Walking through mutations in a nanobody against a DUF4160 domain-containing protein

The target is a DUF4160 domain-containing protein from the Bacteroidota/Chlorobiota group.

Target sequence, numbered from its first residue: MPTVFEILGYRFFFYSNESNEPIHVHVEKGDAEAKIWMNPILEQYAYGFKSRERKEIIKLAKENSDKIIKSWNEHFKK

Starting binder, a nanobody, also numbered straight along its chain: QVQLQESGGGLVQAGGSLRLSCTVSGRTSIVRVLGWFRQAAGKGREFVAAMNTIDGSTYHTDSVKGRFTISKDSAKNTMYLQMNSLKPEDTAVYYCAHSRHLEIQQGDEDYDNWGQGTQVTVSS

Every structure and every binding outcome described here was computed, not measured in a laboratory.

Trial 1 makes the mutation G107→Q in CDR3, the binder's third variable loop. In the starting design, G107 only grazes the target's N17, in a loop. The calculation sees essentially no difference in binding, so the starting design remains the running best. In the model, Q107 lies lightly against the target's S16 and N17, and the binder's nearby D110 gains a side-chain hydrogen bond to the backbone of M1. These small additions don't appear to be worth much here.

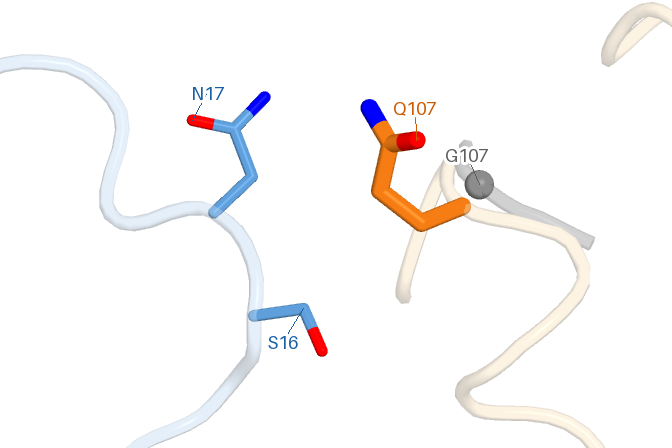
Close-up of G107→Q, with the old side chain in gray, the new one in orange and the target's S16 and N17 in blue. In every panel, a dashed line is a polar contact in that particular model; some don't hold up in repeat predictions, and the text doesn't count them.

Trial 2 combines two CDR3 mutations, L102→I and D110→G. L102 packs against the target's E33, Y45 and Y47, and its backbone hydrogen-bonds to Y15 and E33. D110 packs on the target's M1 and hydrogen-bonds to S16. The pair is expected to be a stronger binder and becomes the running best. I102 keeps all of the contacts of L102, while G110 gives up the bond to S16 and only just reaches M1. Elsewhere, the binder's I30 now packs on the target's D31, and H101 exchanges a hydrogen bond to E28 for one to E33. The contacts do not show which mutation helps.

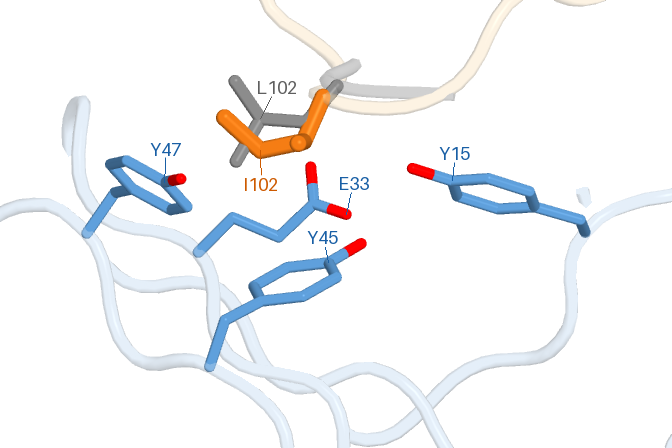
Close-up of L102→I with the target's Y15, E33, Y45 and Y47.

Trial 3 moves to CDR1, with I30→M and R32→G together. I30 packs on the target's D31, and the side chain of R32 hydrogen-bonds to that residue's backbone. The double mutant is strongly disfavored by the calculation, and the running best stands. The model no longer settles on a reliable placement against the target. Glycine has no side chain with which to replace arginine's hydrogen bond, which may contribute, though the two changes cannot be separated.

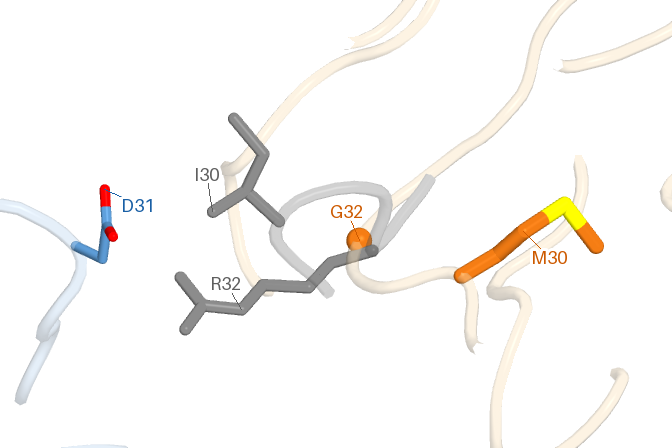
Close-up of I30→M and R32→G, laid onto the earlier design's pose, with the target's D31.

Trial 4 makes the mutation E103→Y in CDR3. E103 is busy: it forms a salt bridge with the target's K35, a side-chain hydrogen bond to Y45, a backbone hydrogen bond to Y15, and packing against both tyrosines. Its one awkward neighbor is E21, which is also negative. The mutant is expected to be a much weaker binder, so E103 stays in the running best. No dependable pose emerges. A likely reason is that tyrosine has no negative charge to pair with K35.

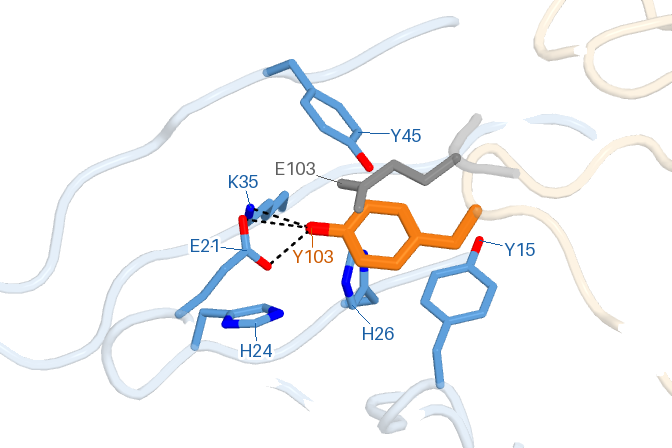
Close-up of E103→Y with the target's Y15, E21, H24, H26, K35 and Y45.

Trial 5 makes the mutation G110→R, at a CDR3 position where glycine lightly touches the target's M1. The calculation disfavors it by a wide margin, and the running best is unchanged. The predicted placement becomes unreliable, so there are no new contacts to interpret. Arginine is far larger than glycine, and there may be little room for it.

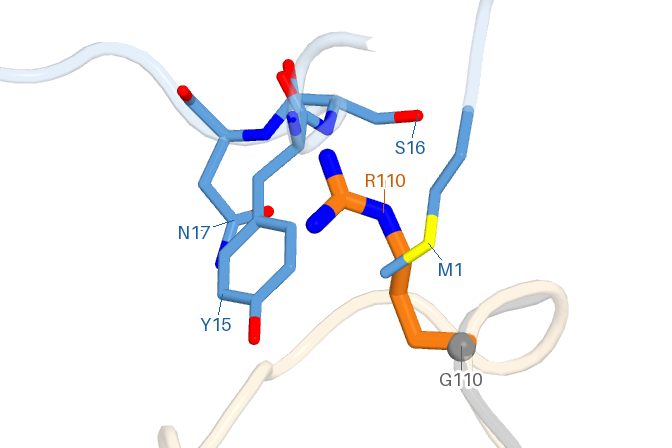
Close-up of G110→R, laid onto the earlier design's pose, with the target's M1, Y15, S16 and N17.

Trial 6 makes the mutation Q105→Y, also in CDR3. Q105 packs on the target's M1 and Y15. Predicted binding drops sharply, and glutamine is kept in the running best. Again the model finds no trustworthy pose. Tyrosine could in principle pack on these same neighbors, so the old contacts do not explain the loss; its greater bulk is one possible cause.

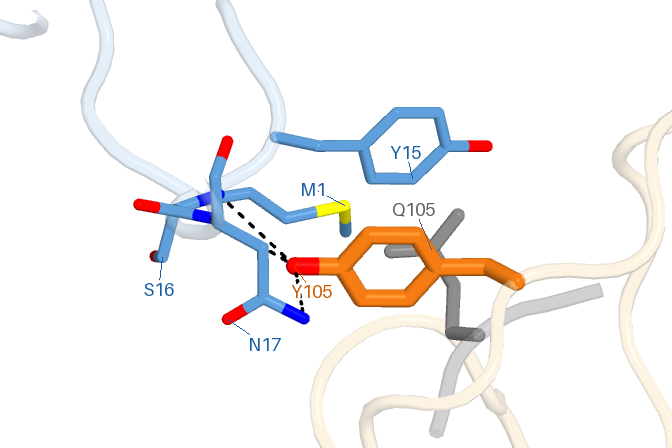
Close-up of Q105→Y with the target's M1, Y15, S16 and N17.

Trial 7 pairs R100→P with E109→T, both in CDR3. R100 forms a salt bridge with the target's E28, on a strand, and E109 hydrogen-bonds to S16. Together the mutations are expected to give a far weaker binder, and neither is carried forward. The complex loses its well-defined placement. Proline carries no charge to pair with E28, a plausible part of the problem, but the share due to E109→T is unknown.

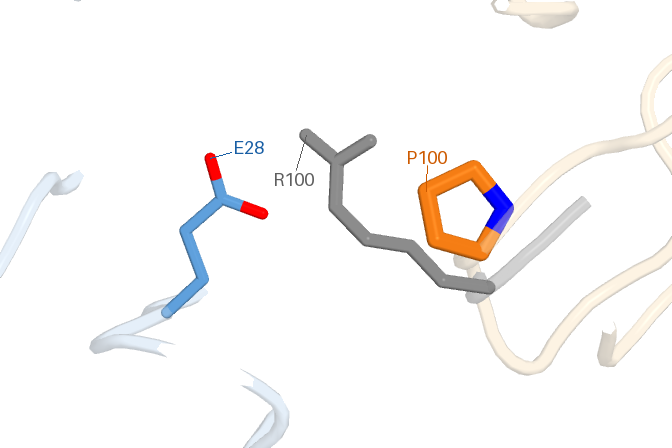
Close-up of R100→P with the target's E28.

Trial 8 returns I102 to leucine and adds E109→Q. I102 packs on the target's E33, Y45 and Y47, with backbone hydrogen bonds to Y15 and E33; E109 hydrogen-bonds to S16. The combination is disfavored by the calculation, though less severely than a collapse of the pose, and the running best holds. L102 keeps the packing but loses the backbone bond to Y15, and Q109 merely brushes M1 and S16. The lost hydrogen bonds may matter, but the two mutations share the blame.

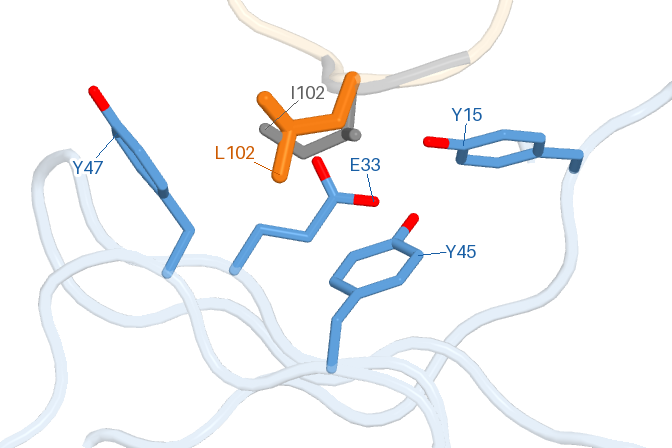
Close-up of I102→L with the target's Y15, E33, Y45 and Y47.

Trial 9 makes the mutation I104→P in CDR3. I104 has only a glancing contact with the target's N17. The result is expected to be a weaker binder, and isoleucine remains in the running best. P104 makes no lasting contact with the target. Losing so slight a touch hardly explains the result; proline's rigid ring may instead disturb the loop.

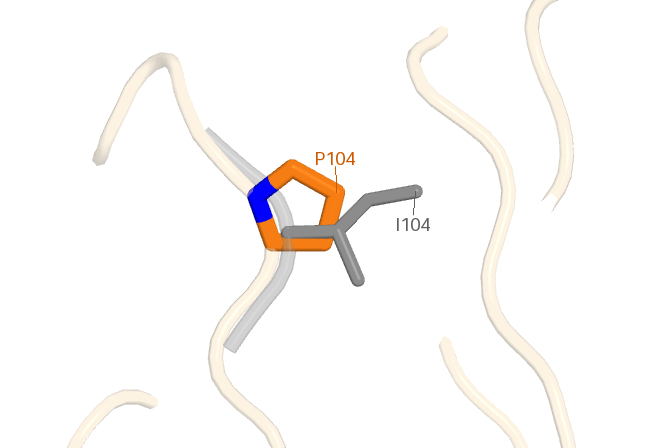
Close-up of I104→P, where no target residue is close enough to be drawn.

Trial 10 makes the mutation H101→Y in CDR3. H101 packs on the target's M1, F13 and Y15 and hydrogen-bonds to E33. The mutant is favored by the calculation and becomes the running best. Y101 keeps the packing on all three residues but not the hydrogen bond. The likely gain is a larger aromatic surface against this mostly greasy, aromatic patch.

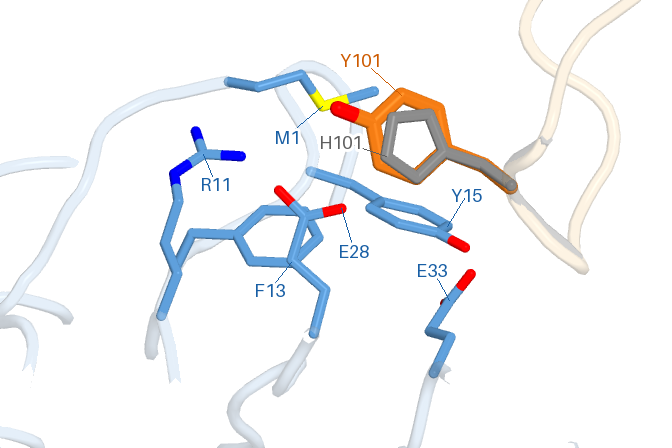
Close-up of H101→Y with the target's M1, R11, F13, Y15, E28 and E33.

Trial 11 combines R100→Y with I102→L. R100 pairs with the target's E28, though it also sits near the positively charged R11. I102 packs on E33, Y45 and Y47 and has a backbone hydrogen bond to E33. The double mutant is expected to bind much more weakly, so both original residues stay in the running best. Its pose is not reliable. Tyrosine cannot replace arginine's charge beside E28, which may be costly, but the pair does not isolate that effect.

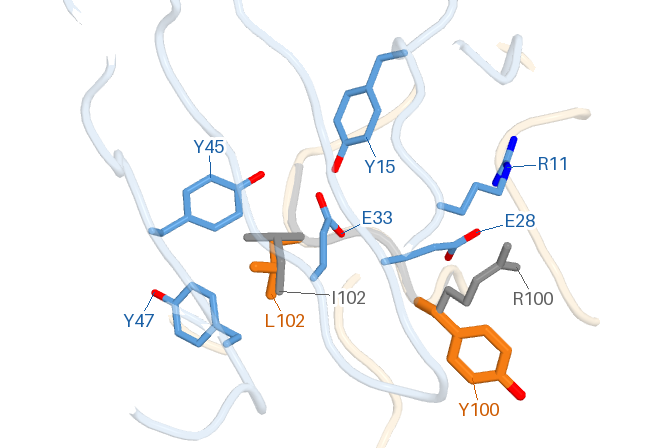
Close-up of R100→Y and I102→L, laid onto the earlier design's pose, with the target's R11, Y15, E28, E33, Y45 and Y47.

Trial 12 keeps R100→Y but pairs it with I102→Q. The residues replaced are the same, with the same contacts: R100 to the target's E28, and I102 to E33, Y45 and Y47. This version too is disfavored by a large margin, leaving the running best as it was. No clear binding pose is recovered. Besides the missing positive charge, glutamine offers a polar side chain where isoleucine packed on two tyrosines, so either change could contribute.

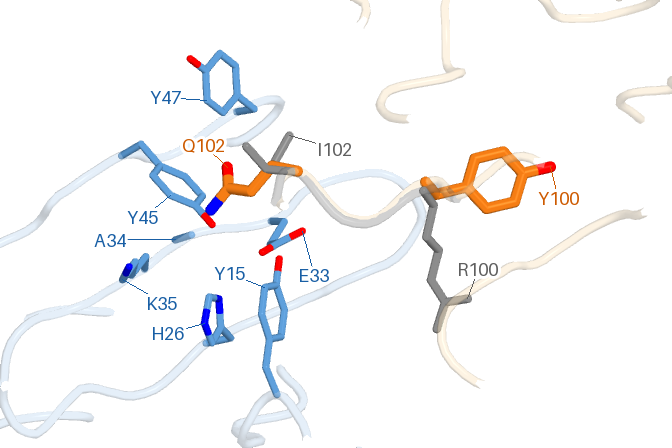
Close-up of R100→Y and I102→Q, laid onto the earlier design's pose, with the target's Y15, H26, E33, A34, K35, Y45 and Y47.

Trial 13 revisits E103, this time with E103→P. The glutamate still has its salt bridge with the target's K35, its hydrogen bonds to Y15 and Y45, and its packing on both. The calculation predicts a severe loss of binding, and the running best keeps E103. The model again fails to place the binder with confidence. Like tyrosine at this position, proline cannot supply the negative charge facing K35, which is consistent with both results.

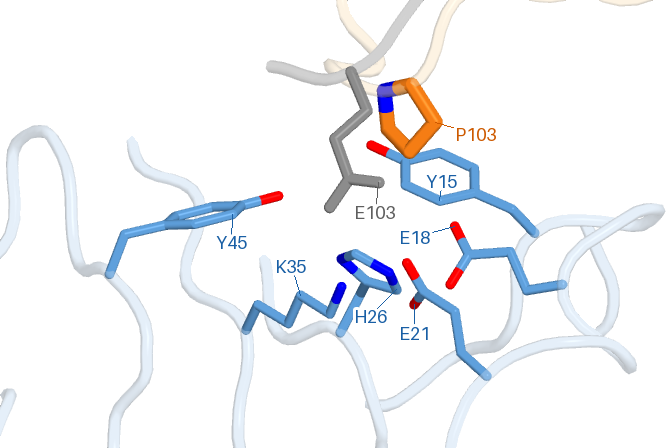
Close-up of E103→P with the target's Y15, E18, E21, H26, K35 and Y45.

Trial 14 joins I54→L, in CDR2, with G107→Q, in CDR3. I54 packs on the target's Y47, while G107 barely meets N17. The pair is expected to be a stronger binder and becomes the running best. L54 has no steady contact with the target, whereas Q107 now packs on S16. That new contact may help, but G107→Q alone made no difference in the starting design, and the background has since changed. The credit cannot be assigned.

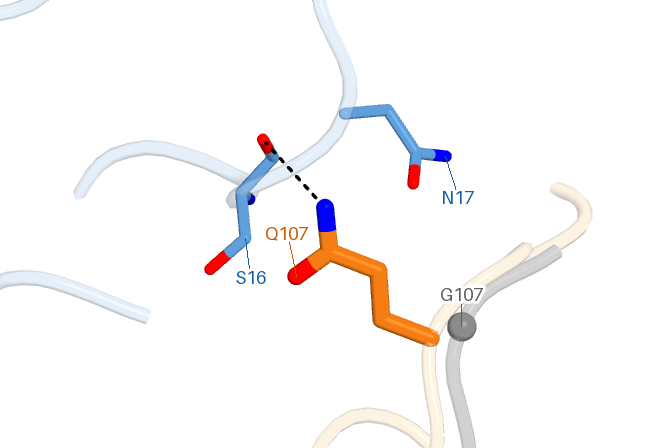
Close-up of G107→Q with the target's S16 and N17.

Trial 15 makes the mutation Y101→R. Y101 packs on the target's M1, F13 and Y15. The mutant is expected to be a far weaker binder, and tyrosine is retained in the running best. The whole pose shifts: R101 packs only on Y15, while forming a hydrogen bond to N17 and a salt bridge with E18. Meanwhile I102 loses its contacts with E33, and E103 its backbone bond to Y15. A charged side chain is probably a poor substitute for an aromatic one beside M1 and F13.

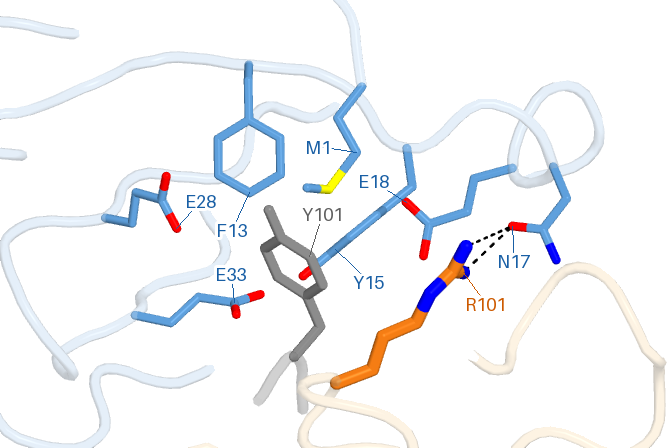
Close-up of Y101→R with the target's M1, F13, Y15, N17, E18, E28 and E33.

Trial 16 makes the mutation G110→Y, where glycine again only skims the target's M1. Predicted binding falls steeply, and the running best keeps its glycine. Yet Y110 gains contacts of its own, packing on M1 and hydrogen-bonding to its backbone and to S16. In exchange, E109 loses its hydrogen bond to M1's backbone and E103 its packing on Y45. The bulky side chain may be displacing better-placed neighbors.

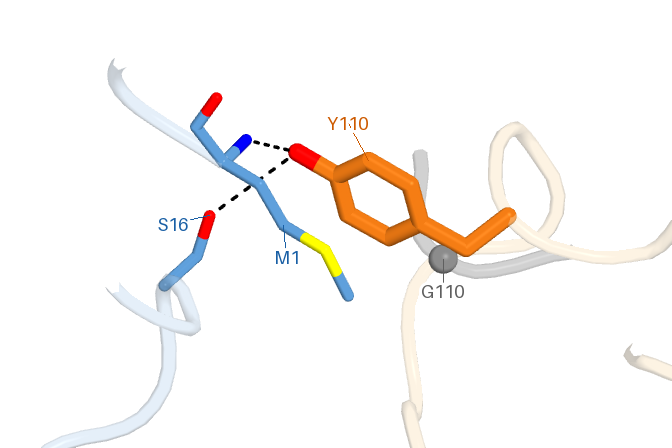
Close-up of G110→Y with the target's M1 and S16.

Trial 17 combines I102→F with E109→Q. I102 packs on the target's E33, Y45 and Y47, and E109 hydrogen-bonds to S16 and to the backbone of M1. The calculation strongly disfavors the pair, and neither mutation enters the running best. F102 retains the packing and has backbone hydrogen bonds to Y15 and E33; Q109 keeps S16 but loses M1. These contacts do not account for so large a drop.

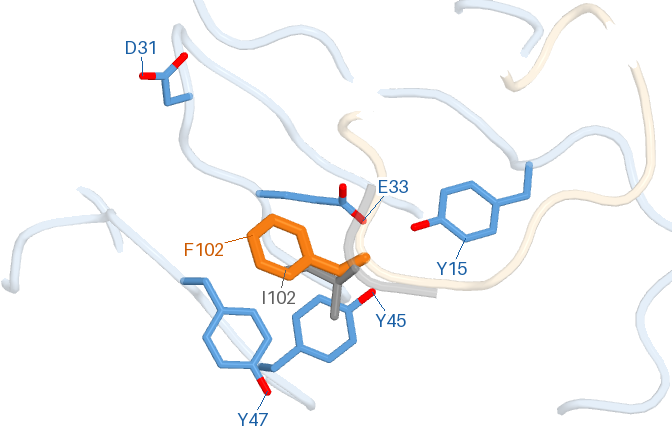
Close-up of I102→F with the target's Y15, D31, E33, Y45 and Y47.

Trial 18 makes the mutation Q106→Y in CDR3. Q106 just touches the target's N17. The mutant is favored by the calculation and replaces the running best. Y106 packs on N17 and adds a backbone hydrogen bond to it. The larger side chain probably covers this loop residue better.

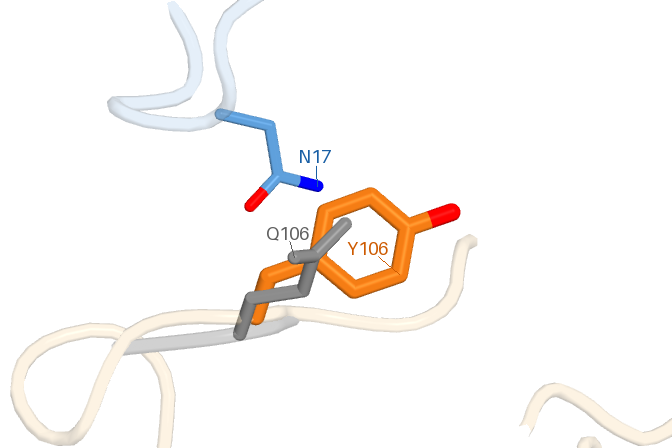
Close-up of Q106→Y with the target's N17.

The design from trial 18 is the overall best, and is predicted to bind far more strongly than the starting nanobody. It carries I54→L, H101→Y, L102→I, Q106→Y, G107→Q and D110→G.

Final binder sequence: QVQLQESGGGLVQAGGSLRLSCTVSGRTSIVRVLGWFRQAAGKGREFVAAMNTLDGSTYHTDSVKGRFTISKDSAKNTMYLQMNSLKPEDTAVYYCAHSRYIEIQYQDEGYDNWGQGTQVTVSS

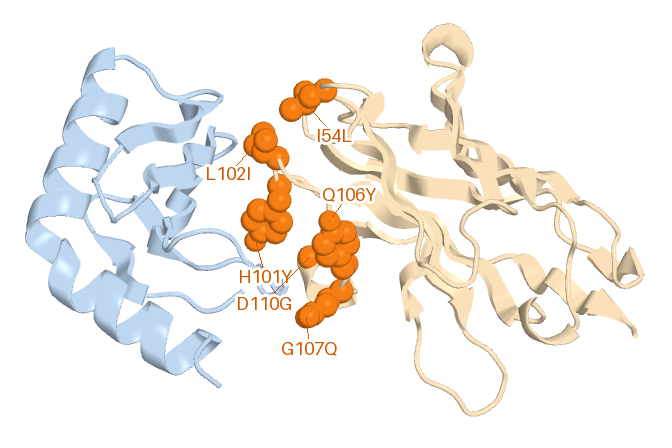
The whole final complex, with the target in pale blue, the binder in pale orange and the side chains that differ from the start as orange spheres.

What does this target want from a binder? The predictions favor a CDR3 that matches charge at its edges and offers aromatic or greasy surface between them. At position 103, a glutamate facing the target's K35 looks essential, since both replacements fail badly. At position 100, an arginine facing E28 is favored, although it was only ever changed alongside other residues. In CDR1, R27 and R32 both reach D31; R27 was never varied, and R32 only together with I30.

Position 101 favors a broad aromatic side chain against M1, F13 and Y15: tyrosine improves on histidine, and arginine does badly. Position 102 appears to suit isoleucine beside Y45 and Y47, but every change there came with another mutation. Tyrosine at 106 is favored over N17, while glutamine at 107 is at least tolerated near S16.

The predictions advise against bulk at position 110, where both arginine and tyrosine are costly, against tyrosine at 105, and against proline at 103 or 104. E109 is best kept for its bonds to M1 and S16, though its own contribution was never isolated. Trial 16 adds a wider caution: new contacts do not guarantee better predicted binding if neighboring ones are lost.